Substitutions in a nanobody against a Hyphomicrobiales 5'-deoxynucleotidase

The nanobody covers a patch of this 5'-deoxynucleotidase where helices expose nonpolar side chains among charged ones, next to a largely polar loop. All structures and outcomes here are computed, and none of these binders has been made or measured.

Target sequence: MKAELDKATIAGIFDFLRQSGDLKDTLRSGFTNAGAQESTAEHSWRLALLVIALEPYFDGLDTSRMLKMAILHDLGEAVTGDVPAIHQSGDPDIRRMAERDAVAMLSEFLPECVGETVKAIAAEYDAGESHEAAMMKGLDKLETIFQHATGENPPDFDYAFNLDYGAHWTRDDALLAKLRRYVDSLTRARMTVAEGSES

Starting nanobody: QVQLVESGGGLVQPGGSLRLSCAASGFSLSTAFSSWVRQAPGEGFEWVSSIYRDGITYDGDSAKGRFTTSRDDAKNTLYLQMSNLQPEDTGVYYCATFWRERRGQAYFSWGQGTQVTVSS

Here is the predicted structure of the unmutated complex.
Amino acid sequence: MKAELDKATIAGIFDFLRQSGDLKDTLRSGFTNAGAQESTAEHSWRLALLVIALEPYFDGLDTSRMLKMAILHDLGEAVTGDVPAIHQSGDPDIRRMAERDAVAMLSEFLPECVGETVKAIAAEYDAGESHEAAMMKGLDKLETIFQHATGENPPDFDYAFNLDYGAHWTRDDALLAKLRRYVDSLTRARMTVAEGSES
Amino acid sequence: QVQLVESGGGLVQPGGSLRLSCAASGFSLSTAFSSWVRQAPGEGFEWVSSIYRDGITYDGDSAKGRFTTSRDDAKNTLYLQMSNLQPEDTGVYYCATFWRERRGQAYFSWGQGTQVTVSS
């Protein structure tokens, strides 16, 4: 027996979409091929695409749940924005608590069972303890570094930072480590071009 | 200069009331995501309540029915009205805010806190 989809429920779902749609306006530090600053929505979409492309190489993983993680992992940034580490101050526990509260607030627009699922998946990703979540943490870092390595970036973009970025998440899994070596080669190629333009 | 300054704390008896204020400068609270967070001695932080643009609020379990979060956009000030205070509500209360510049750059800022003490 399924719950009836009434007008109040429909309105809540579209309110959720309106509020979460701010991810399209939440800007990240990377740039697209045309030089536009990447949005969190674009990042999340392409992370999901990466999961799809790698599906045959996952062993025993719940790919459907990983796709949901890809779409939902930065949902709170519709509310908080994407705060770079350099602009973060104070106790990280307060910031993480407020980010969790942003997801909980957005989830209140949804039917209770859907909202609880959204919160559970976001929490699983944040903890990074399940095999699916740990894989997604690594893939998220790889997608980010790949975007940095291939975008049309400003002249002073710091490529060397990315060689260590998120290394913890890609080091111990064989698939992630193999992908990391490939992406790092792209990063190094951009460092060589940047140094050459100085000479 | 960006600042968040909490005030209004103090010593109250159980069952009493307080109104906390958080005055913001250097950015607008009207489009920010702001939270009240508290810390009891020797414990971790506990989320109390949050307010977002358009007056959307979300309260934690400890706040429901007793605390009301509001914002005065003209004064750029966040409020926490607390009623029926109990000893368990003792702690330092902070306002913590996610806010953005016009070009999309996001920041997280928080204040020094204000002490609330509930005891007989």

Residues are numbered sequentially along each chain, not by an antibody scheme. Every substitution is in the binder, and each step is built on and compared with the current lead, the best design so far.

1. Problem: What does Y52->F do in CDR2? Solution: Predicted binding is weaker. Tyrosine hydrogen-bonds to the backbone of target A78 and rests on V79 and M105. Phenylalanine has no hydroxyl for that bond, and it leaves target V79 for Q19, L106 and F109 while keeping M105. The shift may explain the loss, and the starting design remains the current lead.

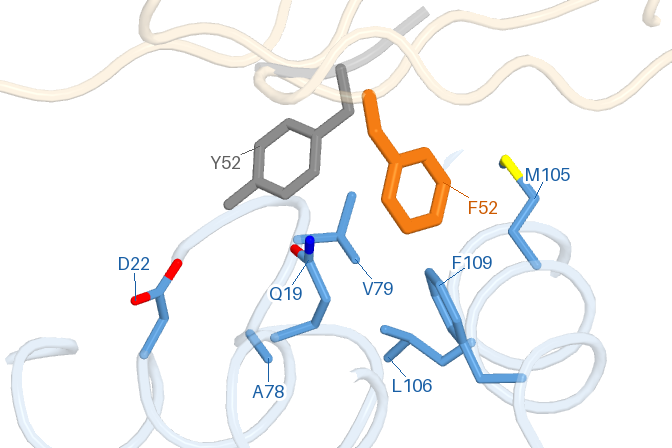
Y52->F near target A78, V79 and M105, with the old side chain gray, the new one orange and target residues blue. Here and below, any dashes link polar atoms that lie close in one sampled model; the discussion ignores those that don't recur across predictions.

2. Problem: How does F33->V + S35->H + Y107->N fare across CDR1 and CDR3? Solution: It is a far poorer predicted binder and is dropped. In the current lead, binder F33 covers target V79, D101, A102 and M105, binder S35 grazes target A98, and binder Y107 meets target H87. The variant cannot be placed reliably, so contacts cannot identify the cause.

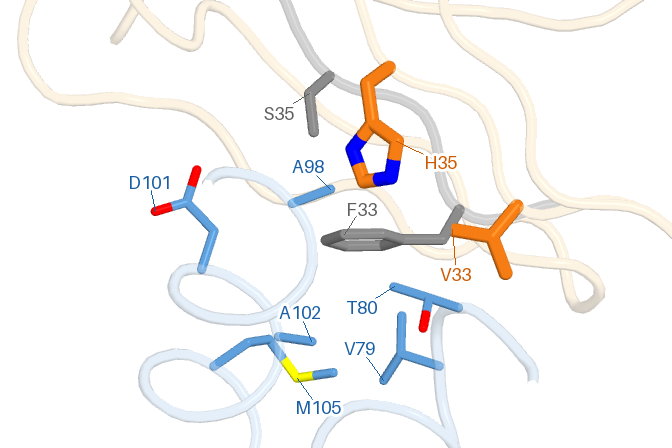
F33->V + S35->H with target V79, A98, D101 and M105.

3. Problem: What follows from F33->M + Y58->V + F108->D, one in each CDR? Solution: Predicted binding is much weaker. Three aromatic rings go together, including those of binder Y58, on target A104, M105 and E108, and binder F108, on target I94 and R95. No dependable model of the complex emerges, and no single substitution can be blamed.

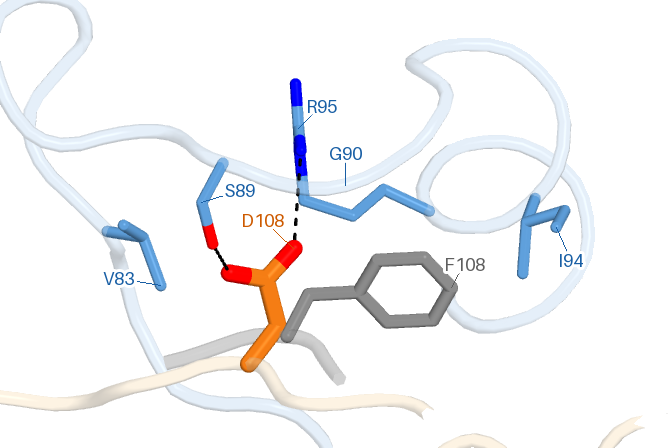
F108->D with target V83, I94 and R95.

4. Problem: What about F33->K + Y52->H + Y58->T? Solution: The variant is inferior by the score. Target D101 gains a salt bridge from binder K33 and hydrogen bonds from binder T58 and S50. However, binder positions 52 and 100 both lose their bonds to the target A78 backbone, and threonine covers less of the helix than tyrosine. These losses may outweigh the new polar contacts.

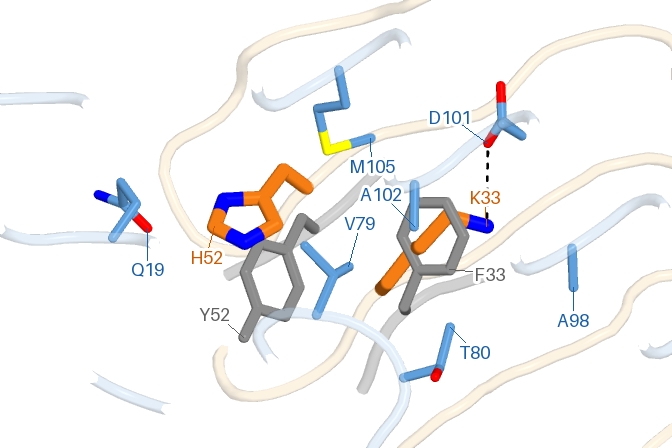
F33->K + Y52->H with target V79, D101 and M105.

5. Problem: What is the effect of F108->L in CDR3? Solution: Predicted binding is about the same, so the current lead stays. Leucine gives up target I94, keeps R95, touches Q88 and forms backbone hydrogen bonds with H87 and S89. Trading helix contact for loop contact seems to come out even.

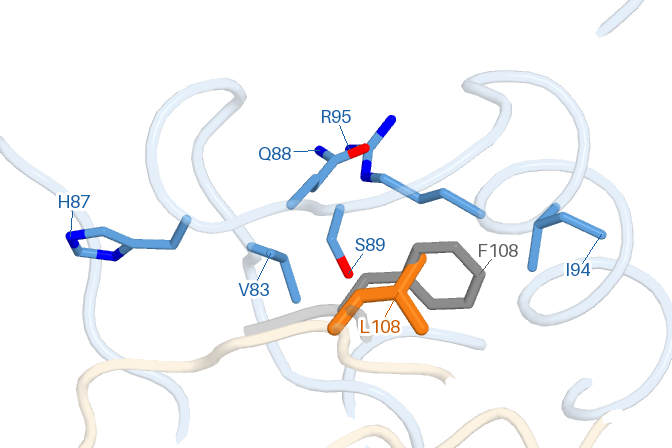
F108->L with target H87, Q88, S89 and R95.

6. Problem: How does R53->Y fare in CDR2? Solution: It gives a poorer predicted binder. Arginine forms a salt bridge with target D22 and a hydrogen bond to Q19, whereas tyrosine only hydrogen-bonds to D22. A positive charge probably suits this acidic spot better than a neutral ring.

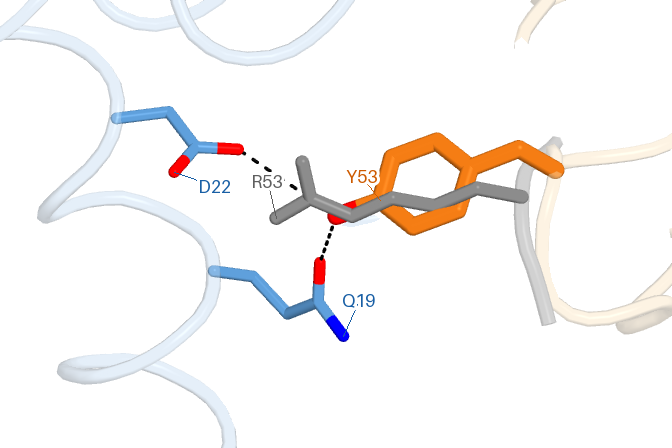
R53->Y with target Q19 and D22.

7. Problem: What does F108->E do? Solution: Predicted binding is stronger, and this becomes the current lead. Where phenylalanine lies against target I94 and R95, glutamate forms a salt bridge with R95, bonds to the S89 backbone and touches V83 and Q88. Binder R100 and R103 also gain bonds to the target backbone. Since leucine makes little difference here, charge pairing is a likely source of the gain.

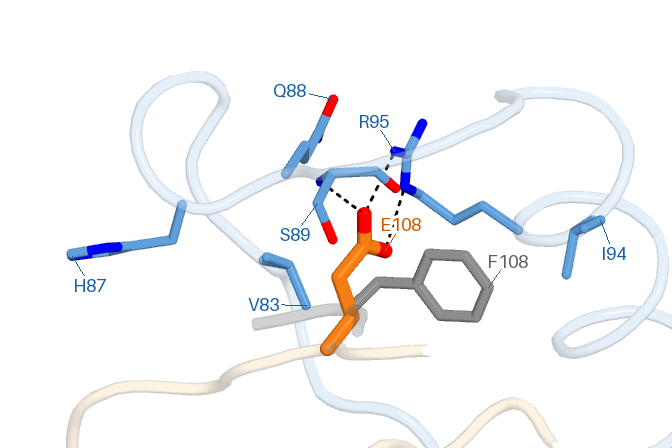
F108->E with target V83, Q88, S89 and R95.

8. Problem: What does Y52->F do with binder E108 in place? Solution: The result is far inferior by the score. The ring again leaves target V79 for Q19, L106 and F109, now losing M105 too, and binder F33 loses target A98 and A102. Tyrosine shows no bond to target A78 in this lead, so displaced packing is the likelier explanation.

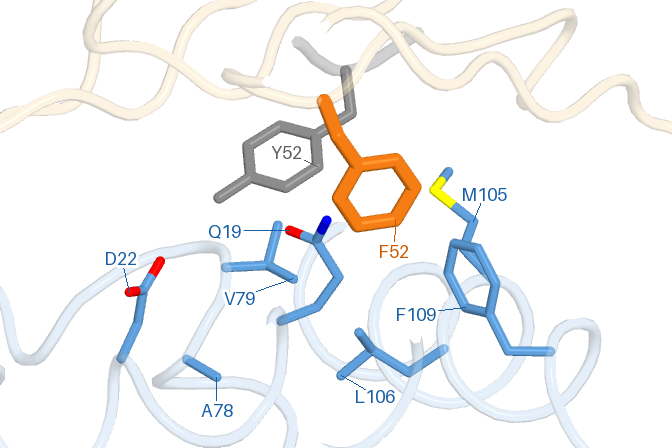
Y52->F with target Q19, V79, L106 and F109.

9. Problem: What comes of F33->R + Y52->R + Y58->S? Solution: This is a much poorer predicted binder, with no trustworthy placement on the target. All three original rings touch target M105. Two long, charged side chains and a small serine plausibly suit that nonpolar surface badly, though their effects cannot be separated.

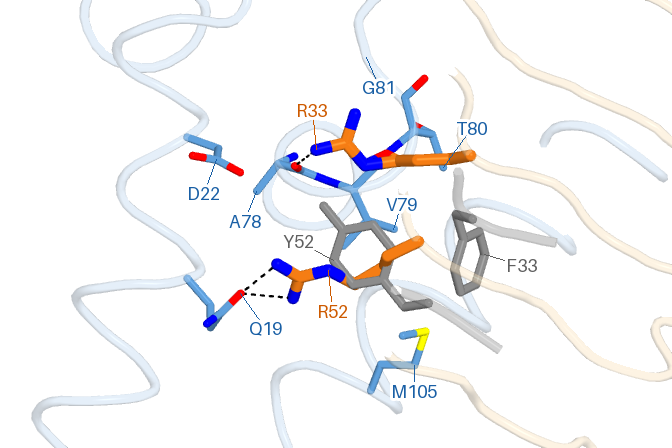
F33->R + Y52->R with target A78, V79 and M105.

10. Problem: How does R103->T fare in CDR3? Solution: Predicted binding weakens, so arginine stays. It forms a salt bridge with target D25, bonds to the K24 backbone and lies against L27. Threonine only brushes target L27, apparently lacking the reach and charge to do more.

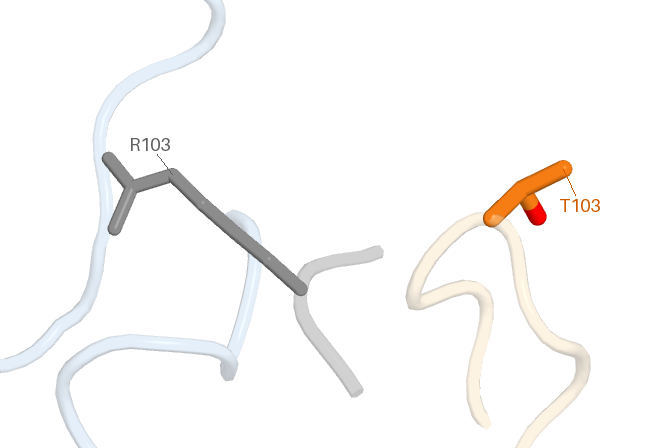
R103->T, with the old binder laid onto the new pose and no target residue close enough to draw.

11. Problem: What follows from F33->Y + Y58->T? Solution: The pair gives a better predicted binder and joins E108 in the current lead. Both new side chains hydrogen-bond to target D101, whose carboxylate is a natural partner for hydroxyls. Binder Y33 also keeps a ring on target V79, A98 and M105, while binder T58 gives up target A104 and E108. Adding bonds while retaining that ring may be what helps, but neither substitution is tested alone.

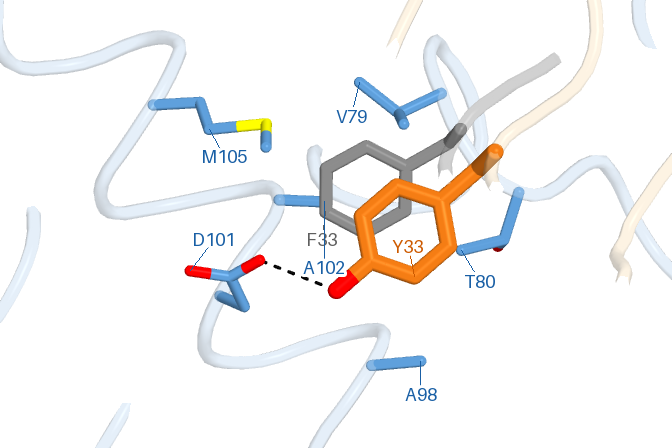
F33->Y with target V79, A98, D101 and M105.

12. Problem: What is the effect of Y52->D? Solution: It is inferior by the score and is not kept. Aspartate touches only target M105, losing tyrosine's contact with V79 and its bond to the A78 backbone. Binder T58 also loses its bond to target D101. A short, charged side chain seems ill-suited to this nonpolar patch.

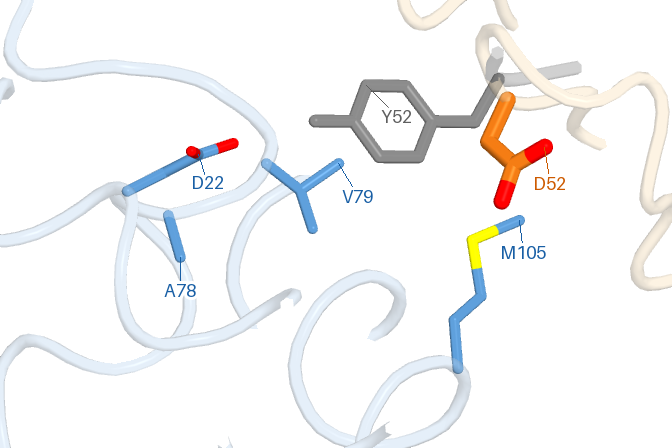
Y52->D with target A78, V79 and M105.

13. Problem: How does Y52->F + T57->I + E101->D fare across CDR2 and CDR3? Solution: It is superior by the score, and all three enter the current lead. This time binder F52 stays on target V79 and M105 and adds D101 and A102, despite losing the A78 bond. Binder positions 57 and 101 make no lasting target contact before or after, so contacts do not explain their role. They, or the earlier Y33 and T58, may let the ring settle differently than in steps 1 and 8.

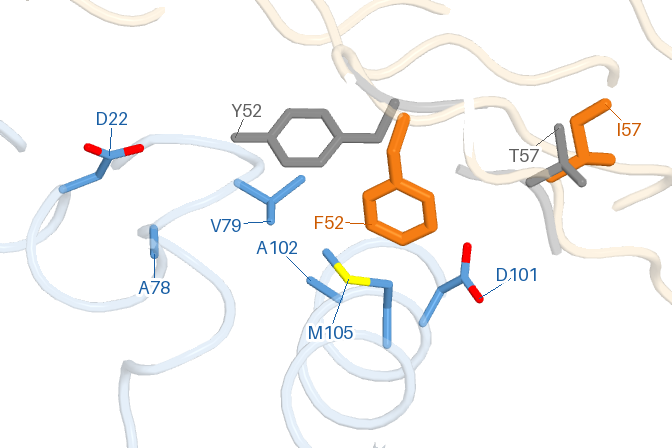
Y52->F + T57->I with target V79, D101, A102 and M105.

14. Problem: What does S35->Y + F98->W do in CDR1 and CDR3? Solution: Predicted binding is far weaker. Binder position 35 goes from grazing target M97 to resting on I94, while tryptophan keeps target T80, V83 and R95 but loses A98. Binder Y33 and E108 also lose some packing. Two larger side chains may crowd the middle of the interface.

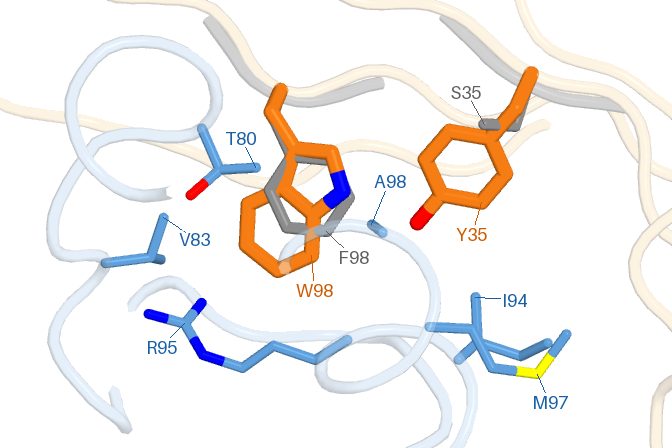
S35->Y + F98->W with target V83, I94, R95 and A98.

15. Problem: What about F52->H + R53->P + E108->F? Solution: The variant is a far poorer predicted binder. Histidine retains only target M105, proline loses the salt bridge to target D22, and phenylalanine touches target V83 and I94 but cannot pair with R95. Losing both salt bridges along with ring packing probably accounts for the drop, in unknown shares.

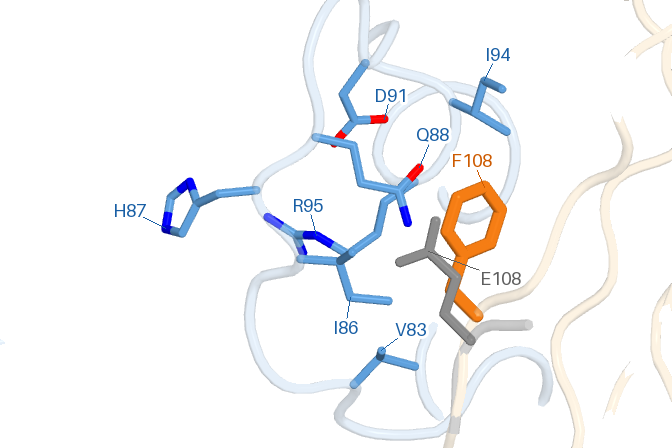
E108->F with target V83, I94 and R95.

16. Problem: What comes of F52->Y + F98->T + A106->V? Solution: It is greatly inferior by the score and has no reliable modelled pose. In the current lead, binder F98 sits among target T80, V83, R95 and A98, and binder A106 lies against target G81, D82 and V83. Shrinking one and enlarging the other may spoil that fit, though position 52 could also contribute.

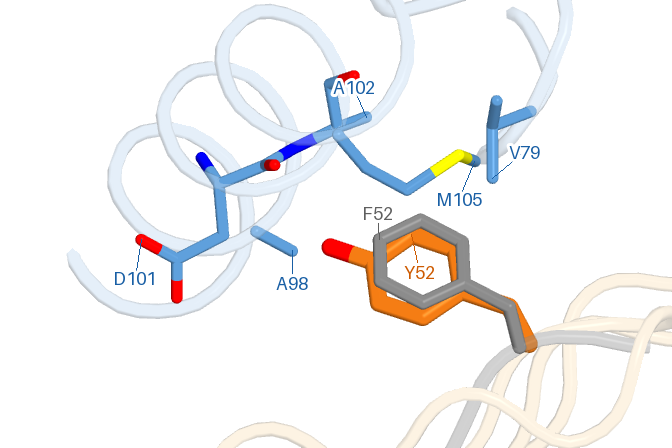
F52->Y with target V79, D101, A102 and M105.

The best design is the lead from step 13, carrying F33->Y + Y52->F + T57->I + Y58->T + E101->D + F108->E. Its predicted binding is far stronger than that of the start, and its interface is modelled with confidence.

Final nanobody: QVQLVESGGGLVQPGGSLRLSCAASGFSLSTAYSSWVRQAPGEGFEWVSSIFRDGIITDGDSAKGRFTTSRDDAKNTLYLQMSNLQPEDTGVYYCATFWRDRRGQAYESWGQGTQVTVSS

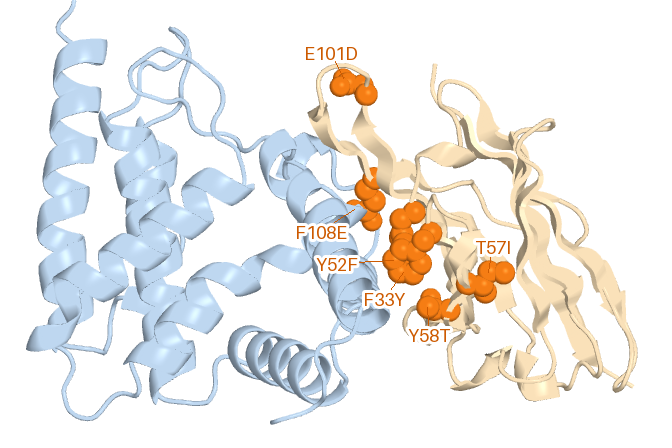
The whole final complex, with the target pale blue, the binder pale orange and side chains that differ from the start as orange spheres.

On the helices, the predictions favor aromatic rings at binder positions 33 and 52 over the target patch around V79 and M105, with hydroxyls at binder 33 and 58 for target D101. Phenylalanine at 52 depends on context, appearing in an improved design only when it stays on target V79. Binder F98 bridges target V83 and A98, while framework residues V37, F45, W47 and W110 cover the area around target I94 and M97.

Around this core, the predictions favor complementary charges: binder R53 for target D22, binder R103 for target D25, although that pair is not among the final modelled contacts, and binder E108 for target R95. Binder R100 supplies hydrogen bonds to the target backbone. The predictions disfavor removing these charge pairs, placing aspartate at binder 52, enlarging 35 and 98 together, or replacing several interface rings at once with small or charged side chains.